The target is the bacterial immunity protein Imm1.

Target sequence: MDNKKIVDKIVLCGSNAYEKKYYFNKDFDKIPEQVKEDLHIMCVLFTEEVGGIFLIAFDEDGIPIIQTDSDENDFYYDEVSAGLLVKEVQKNKRELFEALTLYYRVFILKEDPAKILAEVEGTRDE

Starting minibinder sequence: SEAAREEEEALEKIEGLIRYVEAGIEATTDGQIKQFYQEILDALKEMRKAQIERMEINRRLAGQ

The predicted pose of the binder on its target:
Amino acid sequence: MDNKKIVDKIVLCGSNAYEKKYYFNKDFDKIPEQVKEDLHIMCVLFTEEVGGIFLIAFDEDGIPIIQTDSDENDFYYDEVSAGLLVKEVQKNKRELFEALTLYYRVFILKEDPAKILAEVEGTRDE
Amino acid sequence: SEAAREEEEALEKIEGLIRYVEAGIEATTDGQIKQFYQEILDALKEMRKAQIERMEINRRLAGQ
């Protein structure tokens, strides 16, 4: 079992269309309920549209990333359509993702505010 | 002292981050995102309070 890859990234939530299941990480229970509902709907709508597996996780730097995956035998899974939908989600949910980054750095990583401020000031020009 | 200066800089960075989040709250029209930022702001204000308390203790110990 390749559990070390899972430990390197903290999964926030995800949807699996093959099992018809939604996962939400309880370490993030302090997130407001309406935001958790938005995350739930976002994940499920994604997999209803393109199938497969959809995850939101934080990378080593605390940046939320979308990961998609499919079964090797799922010949109906369109990776190009999934990639385009990922970009649309990132664009439409930019403010939510920015808030998630800040939440993760403050509550989960408990980073020095000086480091957090430098990171948010460095990304605002993009 | 150098330690006191470092603690003042730490406070300034916390306050800068608070201002950043407050600006985000004012710019956001989505009530759910605004509430999310408010939770973050509340945590930052607790950090500010703790930093101020630490600076008070350090000032008494340093005699400055």
């Amino acid at each position: 079992m390749d559990n070390k890859k899972i430990v390197d990234k903290i999964v926030l939530c995800g949807s699996n269309a093959y099992e018809k299941k939604y996962y939400f990480n309880k370490d993030f229970d302090k997130i407001p309920e309406q935001v958790k509902e938005d995350l739930h709907i976002m994940c499920v709508l994604f997999t209803e549209e393109v199938g497969g597996i959809f995850l939101i996780a934080f990378d080593e730097d605390g940046i939320p990333i979308i990961q998609t995956d499919s079964d090797e035998n799922d010949f109906y899974y369109d990776e190009v359509s999934a990639g385009l939908l990922v970009k649309e989600v990132q664009k439409n949910k930019r403010e939510l993702f920015e808030a998630l980054t800040l939440y993760y750095r403050v509550f989960i990583l408990k980073e020095d505010p000086a480091k957090i401020l430098a990171e948010v000031e460095g990304t605002r020009d993009e | 002292s150098e330690a006191a200066r470092e603690e003042e800089e730490a406070l300034e960075k916390i306050e800068g981050l608070i201002r950043y989040v407050e600006a985000g709250i004012e710019a956001t029209t989505d009530g759910q995102i605004k509430q999310f930022y408010q939770e973050i702001l509340d945590a930052l204000k607790e950090m500010r309070k703790a930093q101020i308390e630490r600076m008070e203790i350090n000032r008494r110990l340093a005699g400055q």

All structures and binding changes described here are computed predictions, unconfirmed by measurement.

## Variant 1: E39Q

The E39Q variant is predicted to bind better and is kept. On the binder's second helix, E39 rests against target P32. Glutamine preserves that contact and adds a hydrogen bond to the backbone of target K30. Its amide can donate a hydrogen bond where a carboxylate cannot, which probably explains the gain.

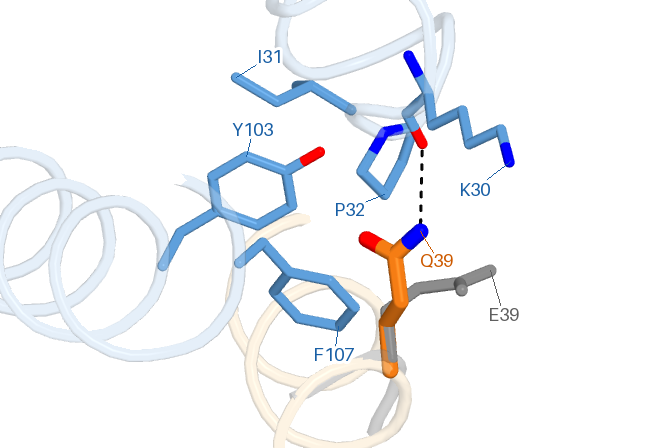
E39Q, with the old side chain in gray, the new one in orange, and target K30, I31, P32, Y103 and F107 in blue. The close-ups each come from a single predicted structure, whose polar contacts are dashed; some don't hold up in repeat predictions, and the text doesn't count them.

## Variant 2: I14W

When introduced into the binder carrying E39Q, I14W greatly impairs predicted binding and is dropped. I14, on the first helix, lies against target P113. With tryptophan, the complex cannot be modelled reliably, perhaps because the indole is too bulky for this space.

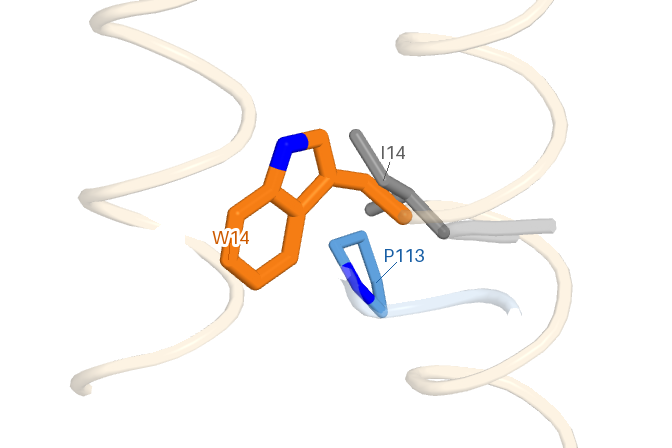
I14W beside target P113.

## Variant 3: Y20V

Swapped into the best design so far, Y20V sharply weakens predicted binding, so tyrosine stays. Y20 reaches from the first helix to target V120 and R124. Valine's shorter reach may be responsible, but the variant has no dependable bound structure to inspect.

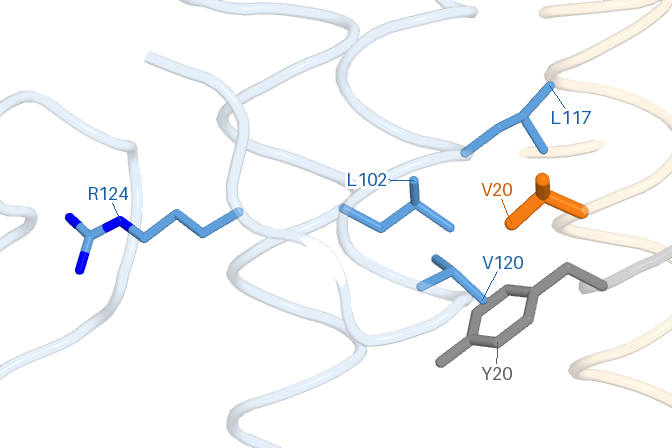
Y20V with target L102, L117, V120 and R124.

## Variant 4: Q32G

For Q32G, the predicted outcome is a gain of affinity, and the edit is carried forward. Q32, on the second helix, leans on target Q34, whereas glycine only grazes target Q34 and V35. Elsewhere, binder L17 loses contact with target L117, and binder D30 comes near the similarly charged target D38. These changes do not explain the improvement.

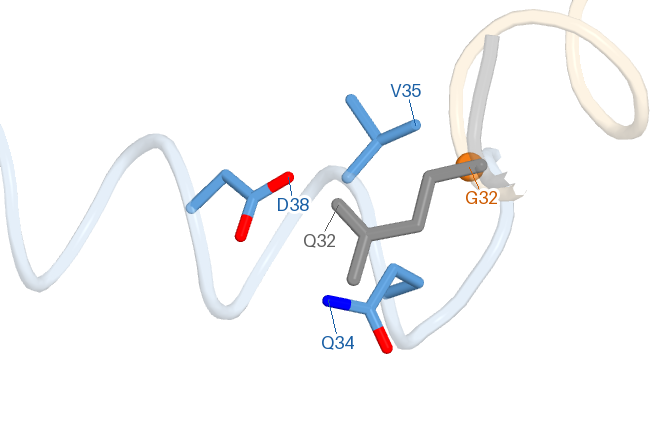
Q32G with target Q34, V35 and D38.

## Variant 5: I33S

The I33S variant is predicted to bind far worse than its parent, Q32G+E39Q, and is discarded. I33, on the second helix, sits against target E95 and L96. Serine still meets E95 and forms a hydrogen bond to the L96 backbone, but this apparently cannot replace hydrophobic packing against the leucine.

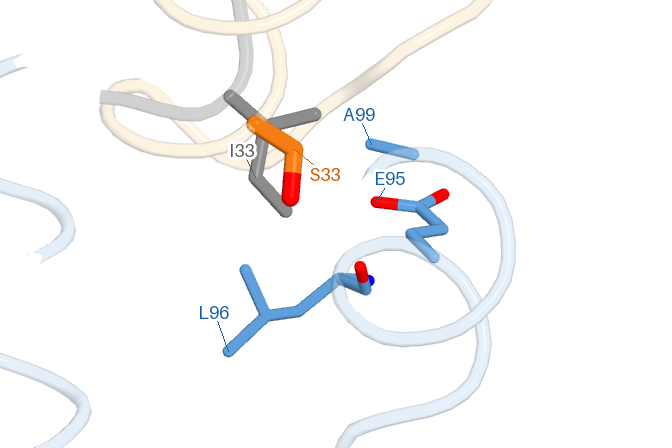
I33S with target E95, L96 and A99.

## Variant 6: Y20V with G32 present

When introduced into Q32G+E39Q, Y20V has little effect on predicted binding and is not adopted. Tyrosine's contacts with target V120 and R124 give way to glancing ones with target L117 and V120, while binder L17 regains target L117, possibly compensating. The same edit is very costly without Q32G, so an edit's predicted effect can depend on its background.

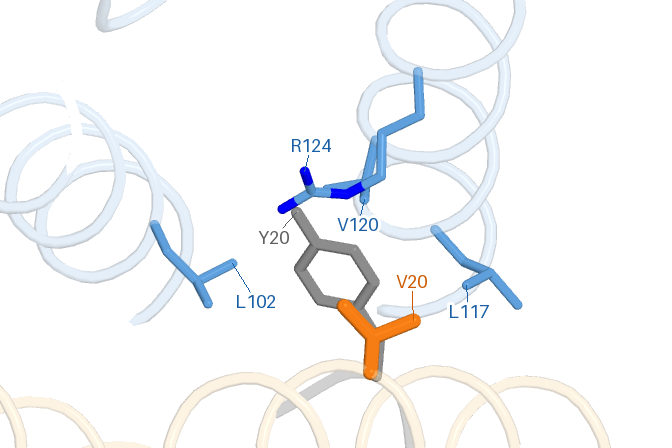
Y20V near target L102, L117, V120 and R124.

## Variant 7: I40F

Placed in the best design so far, I40F severely impairs predicted binding and is rejected. I40, on the second helix, nestles against helical target residues L102 and Y103. Phenylalanine yields no trustworthy model of the complex, suggesting that a rigid ring fits poorly here.

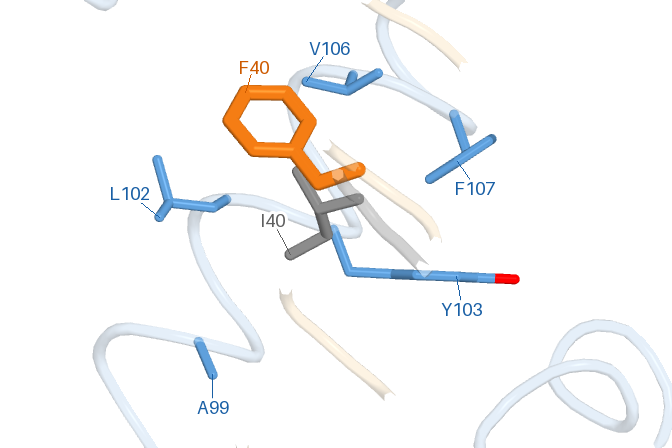
I40F with target A99, L102, Y103, V106 and F107.

## Variant 8: Q35R

For Q35R, the prediction is a large loss of affinity, and glutamine remains. Both side chains reach from the second helix to target P32, and binder L17 gains contact with target L117. The contacts leave the loss unexplained, although arginine's positive charge or length may be unsuitable.

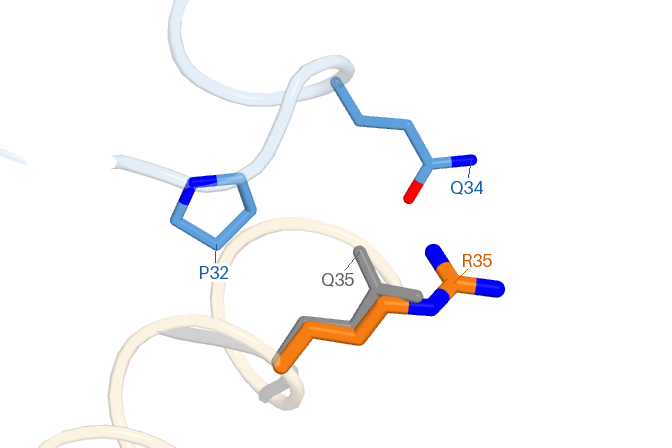
Q35R beside target P32 and Q34.

## Variant 9: I40Y

The I40Y variant is expected to bind far worse and is dropped. Isoleucine fits against target L102 and Y103, while tyrosine leaves the binder's placement uncertain. The similar result with phenylalanine points to the aromatic ring, more than the hydroxyl, as the likely obstacle.

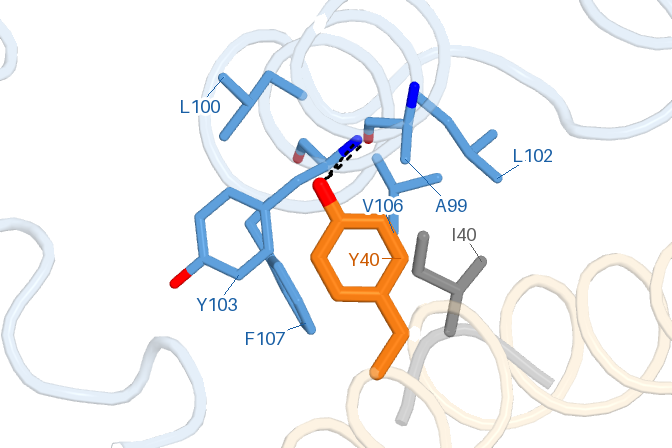
I40Y with target A99, L100, L102, Y103, V106 and F107.

## Variant 10: F36W

When introduced into Q32G+E39Q, F36W impairs predicted binding and is set aside. F36, on the second helix, occupies a hydrophobic pocket formed by target I31, P32, V35, A99, L100 and Y103. Tryptophan touches the same residues, and binder L17 picks up target L117. With no partner lost, crowding by the larger ring is a plausible cause.

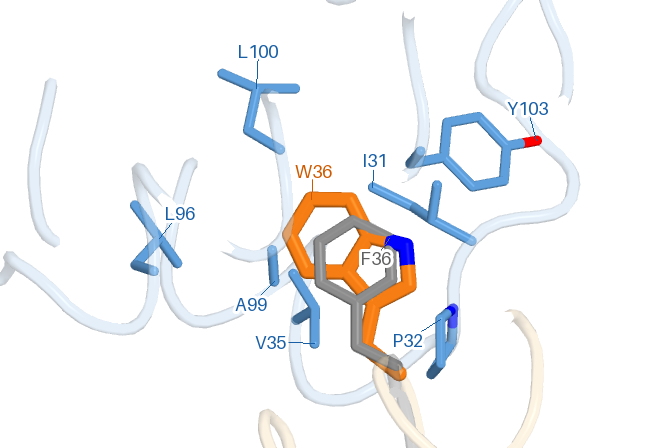
F36W among target I31, P32, V35, L96, A99, L100 and Y103.

## Variant 11: I33N

Swapped into the best design so far, I33N weakens predicted binding, so isoleucine is retained. Asparagine keeps the contact with target L96 but loses that with target E95. Together with serine, it suggests that this site prefers a nonpolar side chain.

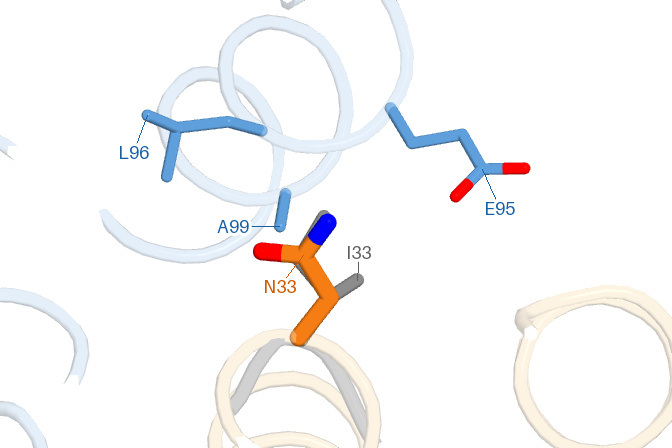
I33N with target E95, L96 and A99.

## Variant 12: F36L

For F36L, the predicted outcome is a large gain of affinity, making Q32G+F36L+E39Q the best design so far. Leucine gives up target V35 but retains target I31, P32, A99, L100 and Y103. Binder L17 recovers target L117, though it also does so with F36W, so that alone is an unlikely explanation. Leucine ranks above phenylalanine, and phenylalanine above tryptophan, suggesting that the smaller, flexible side chain settles into the pocket more easily.

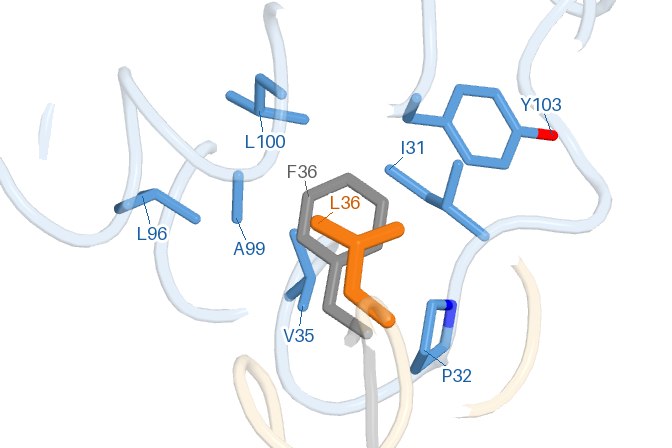
F36L among target I31, P32, V35, L96, A99, L100 and Y103.

## Variant 13: V21L

The V21L variant shows no clear gain or loss in predicted binding and is not kept. Either side chain at this first-helix position only brushes target L102. Binder I40 gains target V106 while binder Y37 loses target L102, shifts that may offset each other.

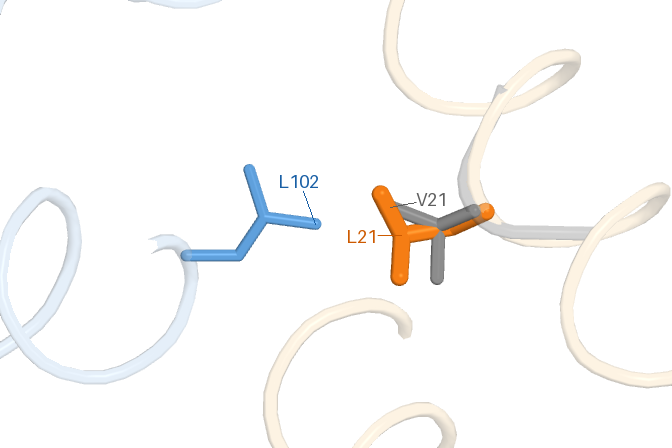
V21L beside target L102.

## Variant 14: Q35L

When introduced into Q32G+F36L+E39Q, Q35L leaves predicted binding about the same and is not adopted. Leucine meets target P32 as glutamine does. The backbone of binder G32 gains a hydrogen bond to target Q34, and binder M47 reaches target P113, without evident net benefit.

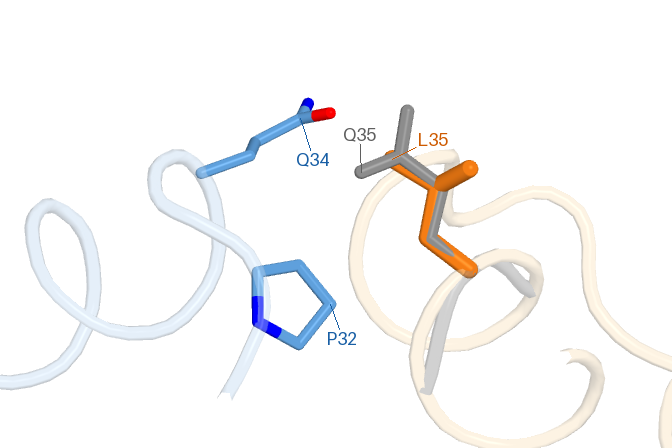
Q35L beside target P32 and Q34.

## Variant 15: I40Y with L36 present

Placed in the best design so far, I40Y again greatly impairs predicted binding and is rejected. No reliable bound arrangement replaces isoleucine's fit against target L102 and Y103. A smaller residue at binder position 36, a helical turn away, apparently does not make room for the ring.

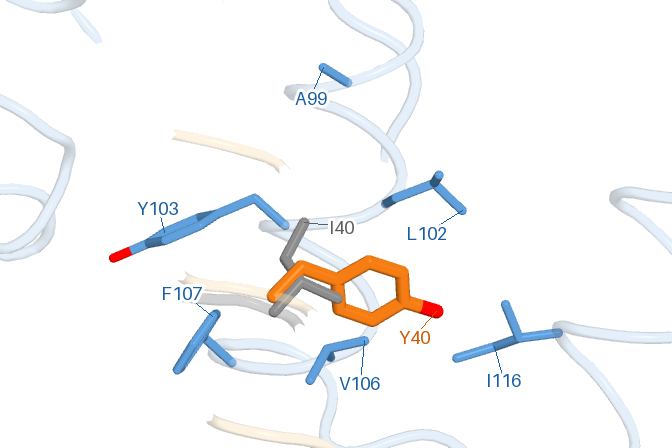
I40Y with target A99, L102, Y103, V106, F107 and I116.

## Variant 16: Q35E

For Q35E, the prediction is essentially no change in affinity, and Q35 stays. Glutamate preserves the contact with target P32. Neutral polar, nonpolar and acidic side chains all serve here, so the penalty for arginine seems tied to its particular charge or size.

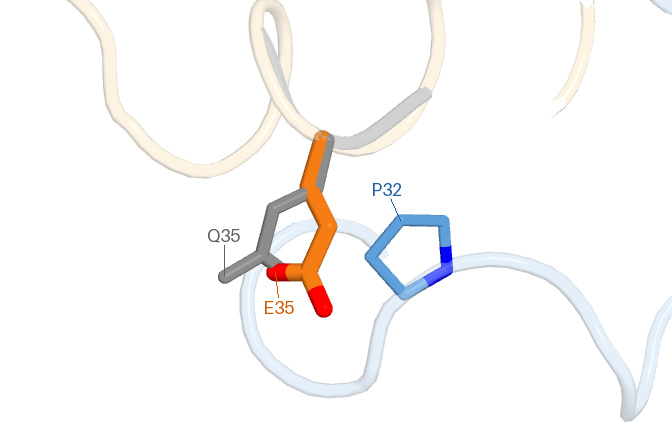
Q35E beside target P32.

## What the predictions favor

The best design overall is Q32G+F36L+E39Q, predicted to bind far better than the start, with a confidently modelled interface.

Final sequence: SEAAREEEEALEKIEGLIRYVEAGIEATTDGGIKQLYQQILDALKEMRKAQIERMEINRRLAGQ

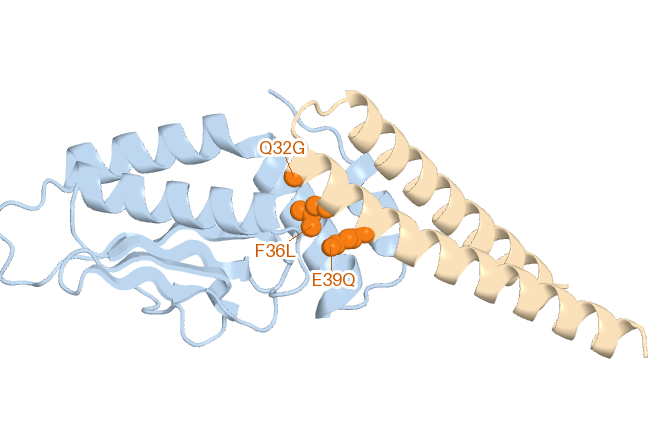
The final complex, with the target in pale blue, the binder in pale orange and the side chains that differ from the start as orange spheres.

The predictions favor a largely hydrophobic binding face. On the binder's second helix, leucine is the best residue tried at position 36, between the target's I31 and P32 loop and its helical A99, L100 and Y103. Isoleucine is preferred at 33, against target E95 and L96, and at 40, against target L102 and Y103. Binder position 39 benefits from glutamine's hydrogen bond to the target K30 backbone, and 32 does better as glycine than glutamine, for unclear reasons.

On the first helix, I14 suits target P113, and Y20 is the safer choice against target V120, since valine is tolerated only with G32 present. Binder K13, L17, Y37 and A43 extend the packing, and binder T28 hydrogen bonds to target E95, but their alternatives are untested. Binder positions 21 and 35 allow some variation. The predictions argue against tryptophan at binder positions 14 and 36, aromatic rings at 40, small polar residues at 33 and arginine at 35.